# Tuning a minibinder against a PTS EIIA domain

The target is a PTS EIIA type-4 domain-containing protein from Eubacteriales, and the sequence used here may be just one domain of it. Its binding site combines nonpolar helix surface, a cluster of acidic side chains and neighboring polar loops.

Every structure and effect on binding below comes from prediction, so treat them as informed guesses rather than measurements.

Target sequence: MRYFIFVSHGQLASGMSSALSMLVGTRDNVLHVAFQDGMDAATFRENVEALIHPINNQDEVMVMADLISGSPLATTMELLAQHMDLAHVRAIGGMNLPLAITAIEAEDDPLDDAVSAMIECAVEQVQKFALNTDDSDSDDI

Starting binder, 88 residues: SNYKQKMESLIEKLDAIEEEAKEVLEKSPDDKEKKQQLFNNGKFLNRVARATVKQLIRESDDEEAVKEAEELLDEVIEKFEKLKEKLQ

In silico complex, binder last:
Amino acid sequence: MRYFIFVSHGQLASGMSSALSMLVGTRDNVLHVAFQDGMDAATFRENVEALIHPINNQDEVMVMADLISGSPLATTMELLAQHMDLAHVRAIGGMNLPLAITAIEAEDDPLDDAVSAMIECAVEQVQKFALNTDDSDSDDI
Amino acid sequence: SNYKQKMESLIEKLDAIEEEAKEVLEKSPDDKEKKQQLFNNGKFLNRVARATVKQLIRESDDEEAVKEAEELLDEVIEKFEKLKEKLQ
Repeated sequence: MRYFIFVSHGQLASGMSSALSMLVGTRDNVLHVAFQDGMDAATFRENVEALIHPINNQDEVMVMADLISGSPLATTMELLAQHMDLAHVRAIGGMNLPLAITAIEAEDDPLDDAVSAMIECAVEQVQKFALNTDDSDSDDI
Repeated sequence: SNYKQKMESLIEKLDAIEEEAKEVLEKSPDDKEKKQQLFNNGKFLNRVARATVKQLIRESDDEEAVKEAEELLDEVIEKFEKLKEKLQ
């Protein structure tokens, strides 16, 4: 089974999971864990350990994090490395909803193909909203 | 339960992209950046549609709802392929 884990500072991971569920449905293999304001590192580690405990070496894990260089991602990857073969794990920082939606769409693809599609879509969907700066709108009357 | 409404909304958005693509091809056919953005947006809507139908198939034993969603997905795929041909 492929598990999808959102990891973040604060409520971003739960927010990503919530928004993903609205757009493409709820799944038991979509997990989240957050380093909350005021949480100590030991508590965060325990929460990650509990989250990943049911995952076995036959499973795959796609980690999506808020920041590629953040301690929430670093701690999660450290614990996954102790728990399973990292050949079955991929991680991406700088997550957005297009990244997460593509993870679900590509869930049956090989991990590296899924990662490539996810990053491509995530970047393509960061766009400046088009404004009509030449609006001579015919407000007739 | 609202999969049909989601799929119909995706089709409407693809139709809007198609209309914008026609305008770009008519008025500014050399605008590669705008054509690429329209293609990328159509491609993304196609991904959302596929993910939506995947979830319905996982959750539902209602064969008629699944068949209807797959027919709407075929429509999304067809509209995206036509968009791709226009923006080549």

The binder meets the target mainly through helix 2. Its F44 and V48 lie against target I101, with K43 and R47 reaching acidic residues nearby and Q55 meeting the loop around target R27. All substitutions are in the binder, and each variant is made from the baseline, the best design so far.

## N41Q + R47L

Compared with the baseline, this variant shows a large loss of predicted affinity. Binder N41 normally hydrogen-bonds to target Q127, while R47 rests on target T102 and forms a salt bridge with E105. Leucine cannot supply that charge, and glutamine lengthens the side chain at 41. The variant has no reliable pose, and either change could be responsible.

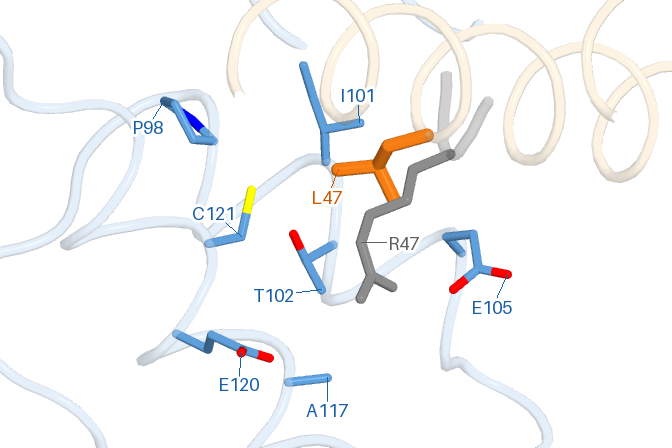
R47L near target T102, E105 and E120, with the old side chain gray, the new one orange and target residues blue. In every panel, a dashed line is a polar contact in that particular model; a bond that most other predictions lack is treated as absent in the text.

## F44M + R47M + Q55R + R58K

With these substitutions, binding is expected to drop sharply. Binder M44 loses phenylalanine's contact with target C121, and M47 loses the salt bridge to E105. R55 pairs with target E107 but sits beside positively charged R27, while K58 trades E107 for D108. The pose shifts, breaking the binder's N41 hydrogen bond and K43's bridge to target E120. The new pairings apparently cannot compensate.

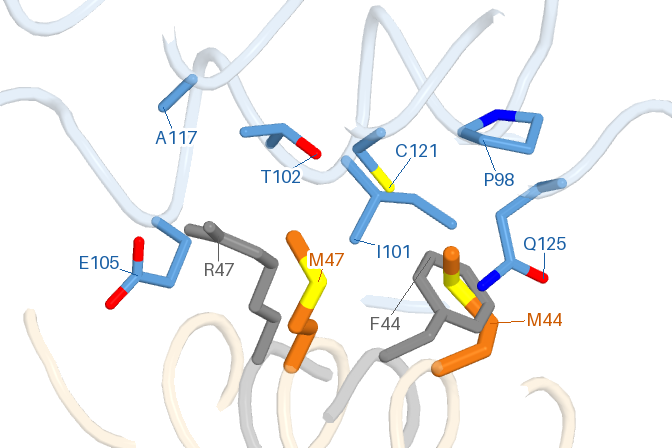
F44M and R47M near target P98, I101, T102 and E105.

## V48T

The V48T variant is predicted to bind about as well as the baseline. Threonine is branched like valine and keeps the contact with target I101, so shape may matter more here than a purely nonpolar surface. The baseline keeps valine.

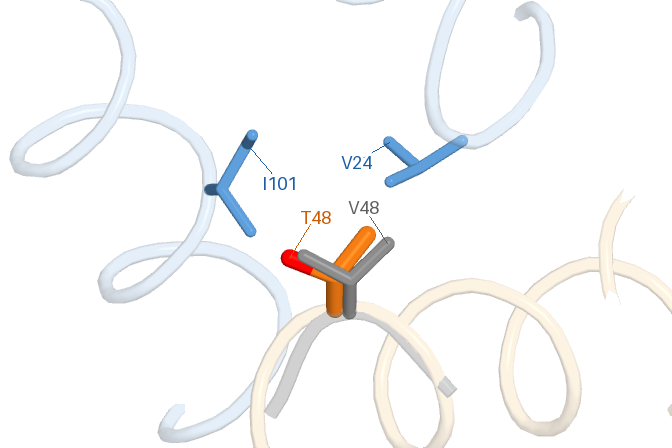
V48T beside target V24 and I101.

## E23K

E23K matches the baseline in the prediction and is not kept. This helix 1 position makes no lasting target contact with either side chain, which probably explains why reversing its charge matters so little.

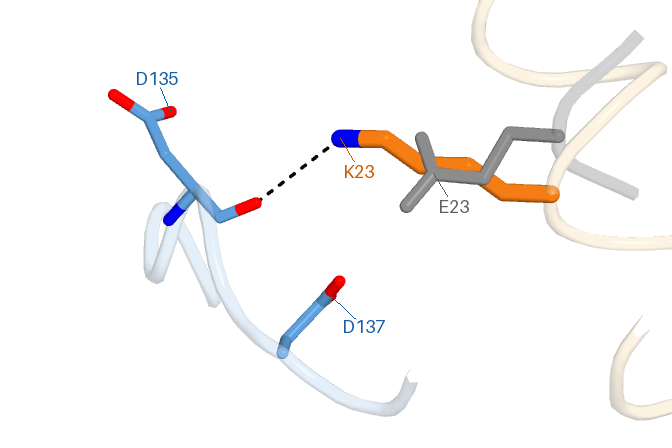
E23K with target D135 and D137.

## N41F

On this prediction, N41F makes binding much weaker. Phenylalanine cannot reproduce asparagine's hydrogen bond to target Q127, and the binder no longer settles into a dependable position. The lost bond, the added bulk or both may be to blame.

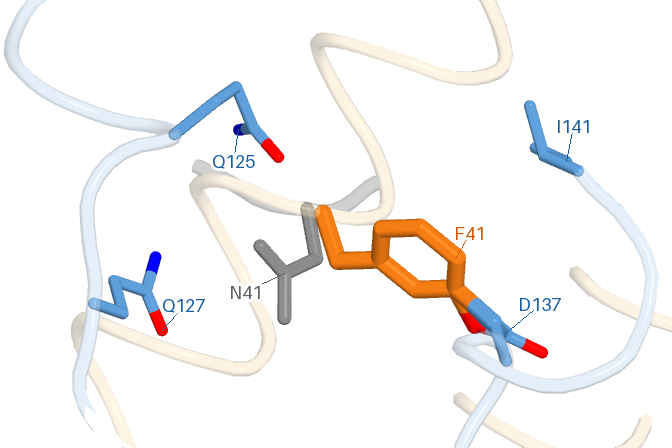
N41F near target Q125 and Q127.

## Q37R + R50F + A51S + R58S

Relative to the baseline, this combination loses much of its predicted affinity. In the starting binder, Q37 grazes target Q127, R50 leans on E105, A51 fits against V24 and E105, and R58 pairs with E107. Removing the arginines at 50 and 58 withdraws positive charge from an acidic surface, a plausible cost, but the pose is too uncertain to single out a cause.

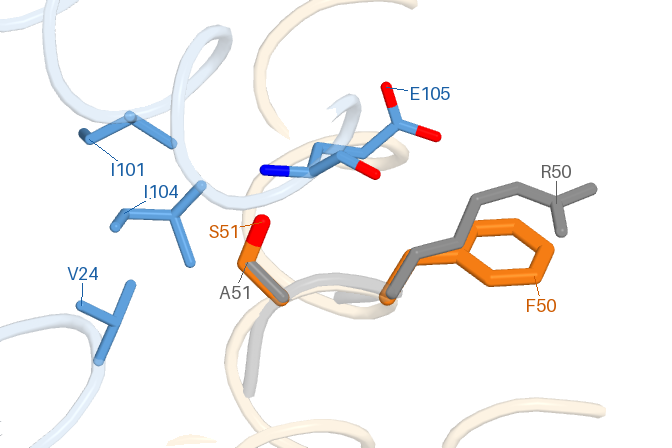
A51S and R50F near target V24, I104 and E105.

## A51K

If A51K is applied, modelled binding falls steeply, leaving no trustworthy pose. Lysine might seem a good partner for target E105, but binder A51 already sits directly against that residue and V24. There is probably no room for a long side chain.

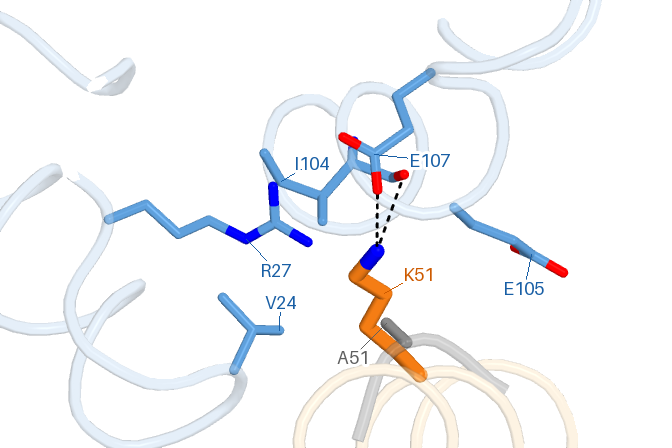
A51K among target V24, I104, E105 and E107.

## R47K + Q55R

This variant is predicted to bind less avidly than the baseline. Binder K47 still touches target E105 but loses the salt bridge and the T102 contact, suggesting that charge alone cannot replace arginine's reach and shape. R55 gives up glutamine's hydrogen bonds to the target's T26 backbone and R27, and puts like charges together. The pose shifts, and either substitution could contribute.

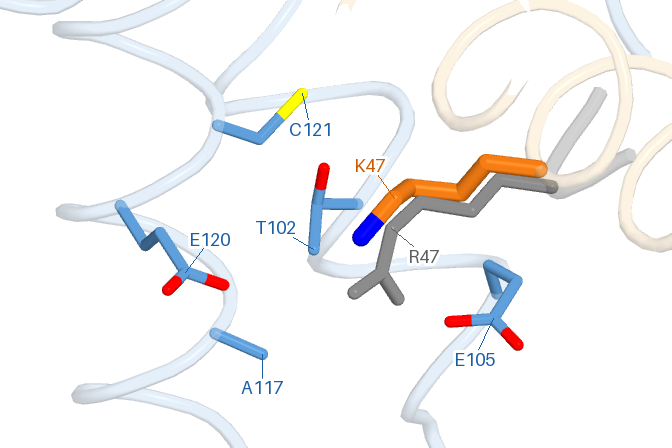
R47K near target T102 and E105.

## R47M + K54R

This pair falls far short of the baseline in the prediction, with no convincing placement on the target. Methionine cannot maintain binder R47's salt bridge to target E105. Arginine preserves the charge at 54, but perhaps not the geometry that lets lysine reach both the target's E105 backbone and D108.

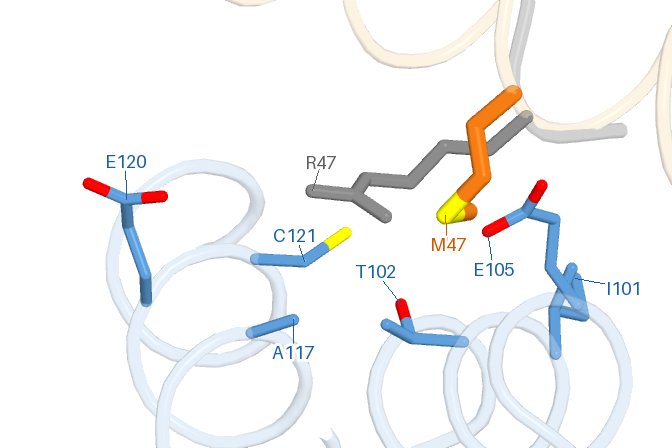
R47M near target T102, E105 and E120.

## T52V

The prediction is that T52V strengthens binding, and it becomes the new baseline. Both threonine and valine only brush target L23, so the contacts do not explain the gain. Replacing a hydroxyl with a methyl group may simply suit this nonpolar neighborhood.

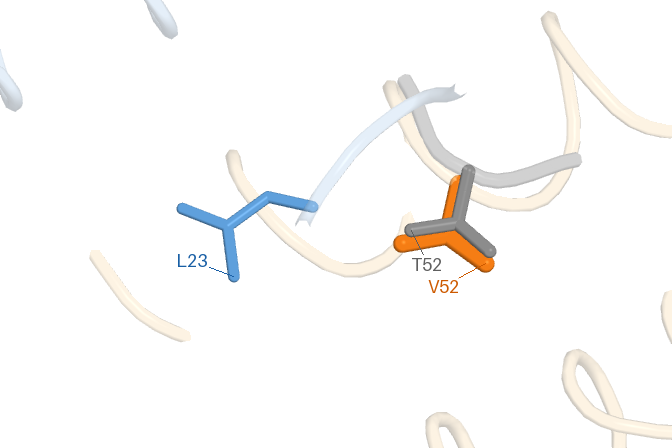
T52V beside target L23.

## R47Y + R50K

Against the new baseline, this variant shows a large predicted loss of affinity. Binder Y47 covers target T102 and E105 and also reaches C121, while K50 stays against E105 as arginine did. The salt bridge from 47 disappears, however, and extra surface contact may be a poor exchange for it.

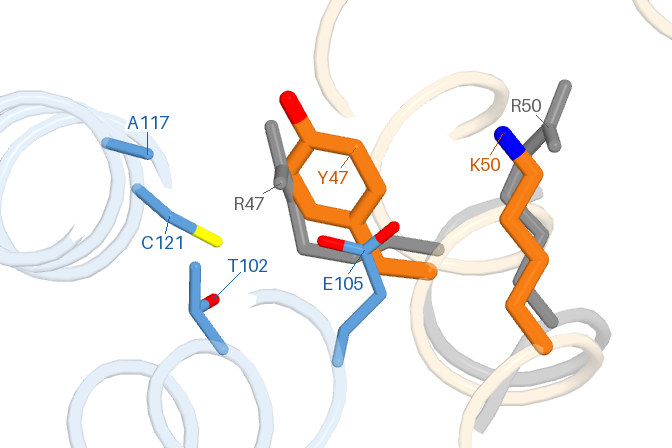
R47Y and R50K near target T102, E105 and C121.

## K43Y + Q55R

Apply this pair and binding is expected to plummet. Tyrosine removes the charge that binder K43 offers target E120 and E124, while arginine replaces Q55's hydrogen-bonding amide with a positive group near target R27. Both look unfavorable, though no credible pose emerges to confirm either explanation.

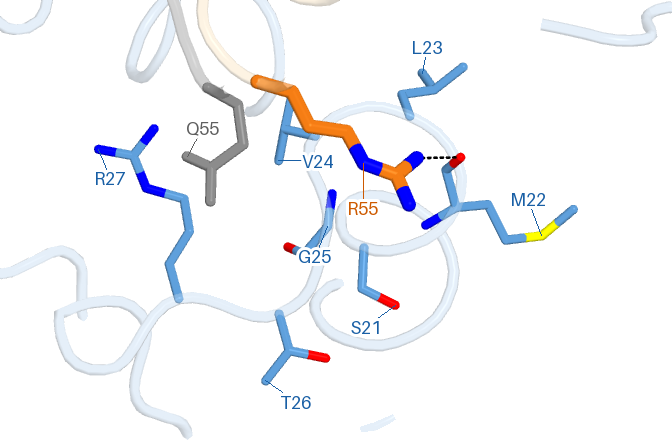
Q55R beside target V24, G25, T26 and R27.

## Q37D + K43N

This variant is expected to bind less well than the baseline. Binder D37 retains glutamine's contact with target Q127, but the short, neutral N43 loses the salt bridges to E120 and E124 and finds no lasting replacement. Position 43 is the likelier cause, although it is not changed alone.

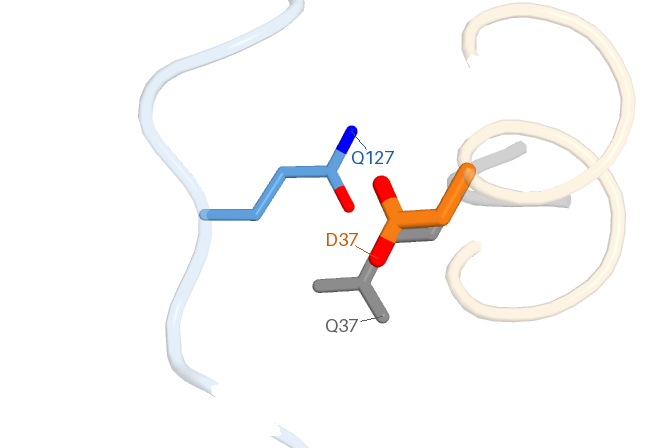
Q37D beside target Q127.

## Q37T + R47Y

This combination underperforms the baseline in the prediction. Binder T37 only skims target Q127, and A51 loses contact with E105. Y47 again reaches target C121 but cannot form a salt bridge with E105. Both R47Y variants fall behind with different accompanying substitutions, which points toward a need for arginine.

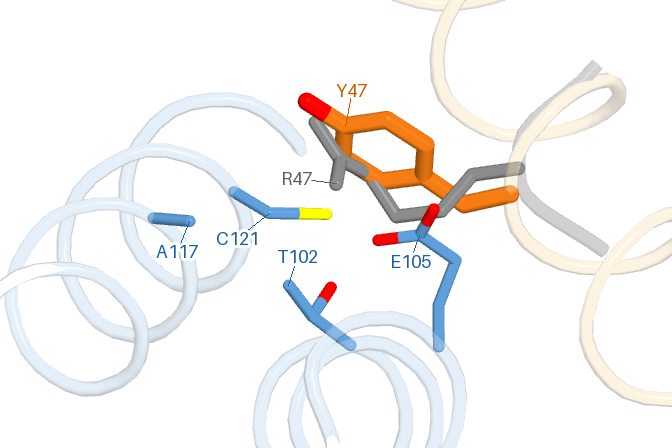
R47Y near target T102, E105 and C121.

## K34R + Q55S

On this prediction, the pair makes binding stronger, and both substitutions join the baseline. Binder position 34 remains at the fringe, just reaching target A130. S55 keeps a hydrogen bond to target R27 and adds one to the V24 backbone. Elsewhere, binder A51 gains contact with target I104, K6 meets L23, and R58 switches its salt bridge from E107 to D28. Serine's small size may let the helix settle closer, though its contribution is not isolated.

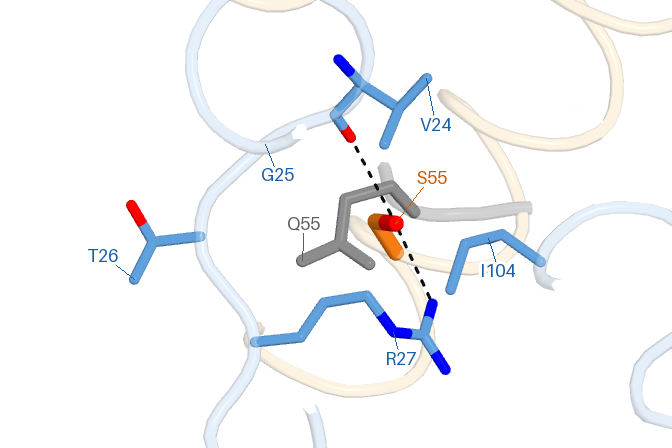
Q55S beside target V24, G25, T26 and R27.

## N2M + N40Y + F44L + V48T

Compared with the baseline, this variant gains predicted affinity, and the whole set is carried forward. Binder Y40 preserves the contact with target E124 and the backbone hydrogen bond to Q125, while K43 now also lies against E124. L44 keeps target P98, I101 and Q125 but releases C121. T48 lightly touches target L23, V24 and I101, and M2 has no steady contact.

V48T was neutral alone in the starting design. A better combined fit around 40 and 44 is plausible, but no single substitution can take the credit.

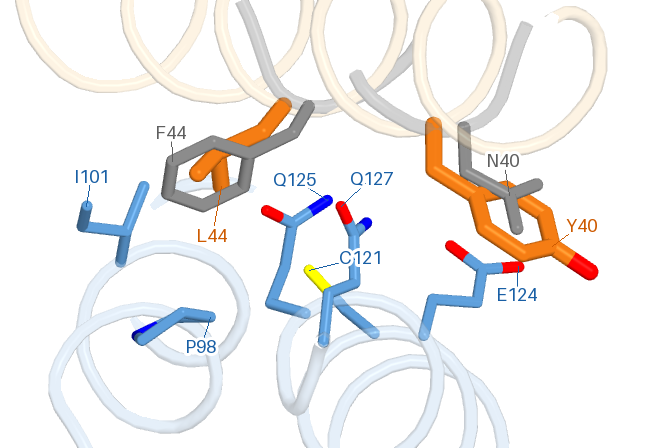
F44L and N40Y near target P98, I101, E124 and Q125.

## K27Y + R47E + V52W + R58F

With this set, binding is expected to fall dramatically, and the pose becomes unreliable. Binder R47 now bridges target E105 and E120, so glutamate would bring repulsion in place of attraction. Tryptophan may crowd target V24, and F58 cannot pair with D28. Binder K27 has only a glancing contact with target D137 to lose.

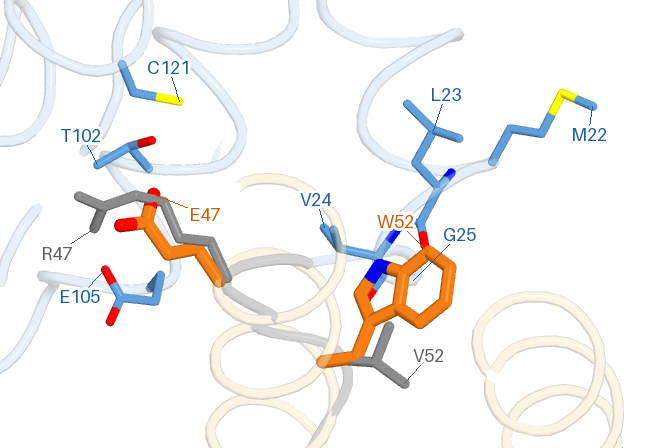
R47E and V52W near target V24, T102 and E105, with the variant laid onto the earlier design's pose.

## E23M + E59D

This variant is predicted to bind about as well as the baseline, which stays unchanged. Binder position 23 again has no stable contact. Shortening E59 removes its close approach to the like-charged target D28 and leaves a faint contact with T26, but binder S55 no longer rests against R27. These small effects may cancel.

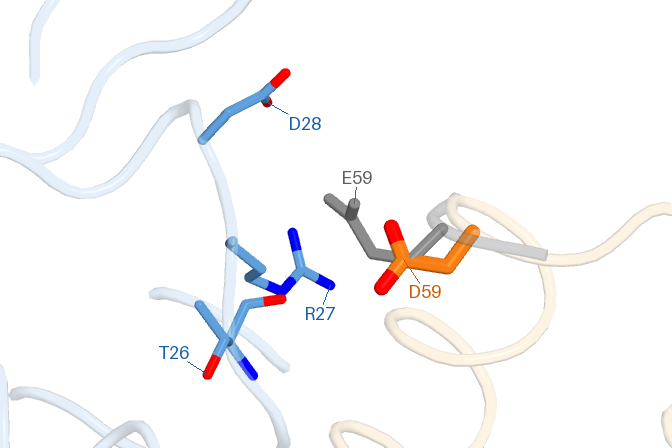
E59D near target T26, R27 and D28.

## A51R

A51R trails the baseline badly in the prediction and yields no dependable pose. Binder A51 nestles among target V24, I104 and E105. As with lysine, the likely problem is bulk in a tight space, despite the nearby negative charge.

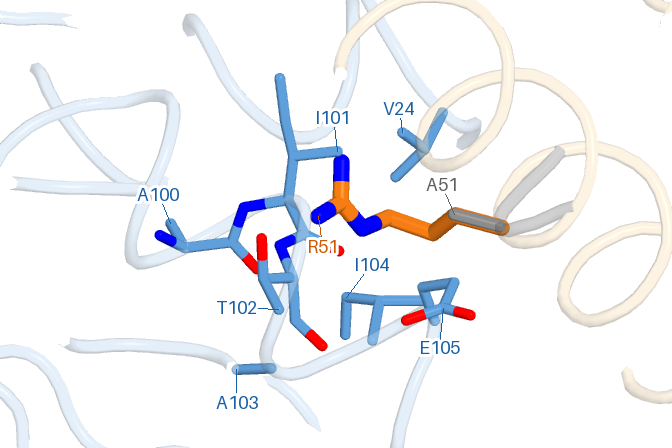
A51R near target V24, I104 and E105, with the variant laid onto the earlier design's pose.

## The final design

The best design carries N2M + K34R + N40Y + F44L + V48T + T52V + Q55S. It is predicted to bind far better than the starting binder, with a confidently modelled interface.

Final sequence: SMYKQKMESLIEKLDAIEEEAKEVLEKSPDDKERKQQLFYNGKLLNRTARAVVKSLIRESDDEEAVKEAEELLDEVIEKFEKLKEKLQ

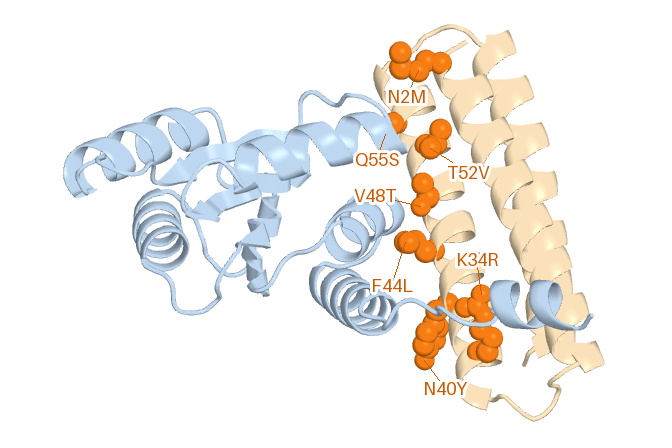
The whole final complex, with the target pale blue, the binder pale orange and side chains that differ from the start as orange spheres.

## What this target wants from a binder

The predictions favor a helix with a compact, largely nonpolar center. Binder L44 covers target P98 and I101, V52 meets V24, and position 48 accepts valine or threonine. Position 51 appears to need a very small residue such as alanine: lysine and arginine each cause a large predicted loss on their own.

Around that center, they favor positive charges facing the target's acids. Binder R47 pairs with target E105 and E120, K43 with E120 and E124, K54 with D108, and R58 with D28. Every variant replacing R47 or K43 fares worse, even with lysine at 47, although each also carries other changes.

At the ends of the interface, short polar side chains look best: binder N41 for target Q127, and S55 for the target's V24 backbone and R27. Tyrosine fits at 40, beside target E124, while binder position 23 seems largely indifferent. The predictions argue against phenylalanine at 41, bulk at 51, arginine at 55 next to the target's own R27, and giving up the salt bridges at 43 and 47.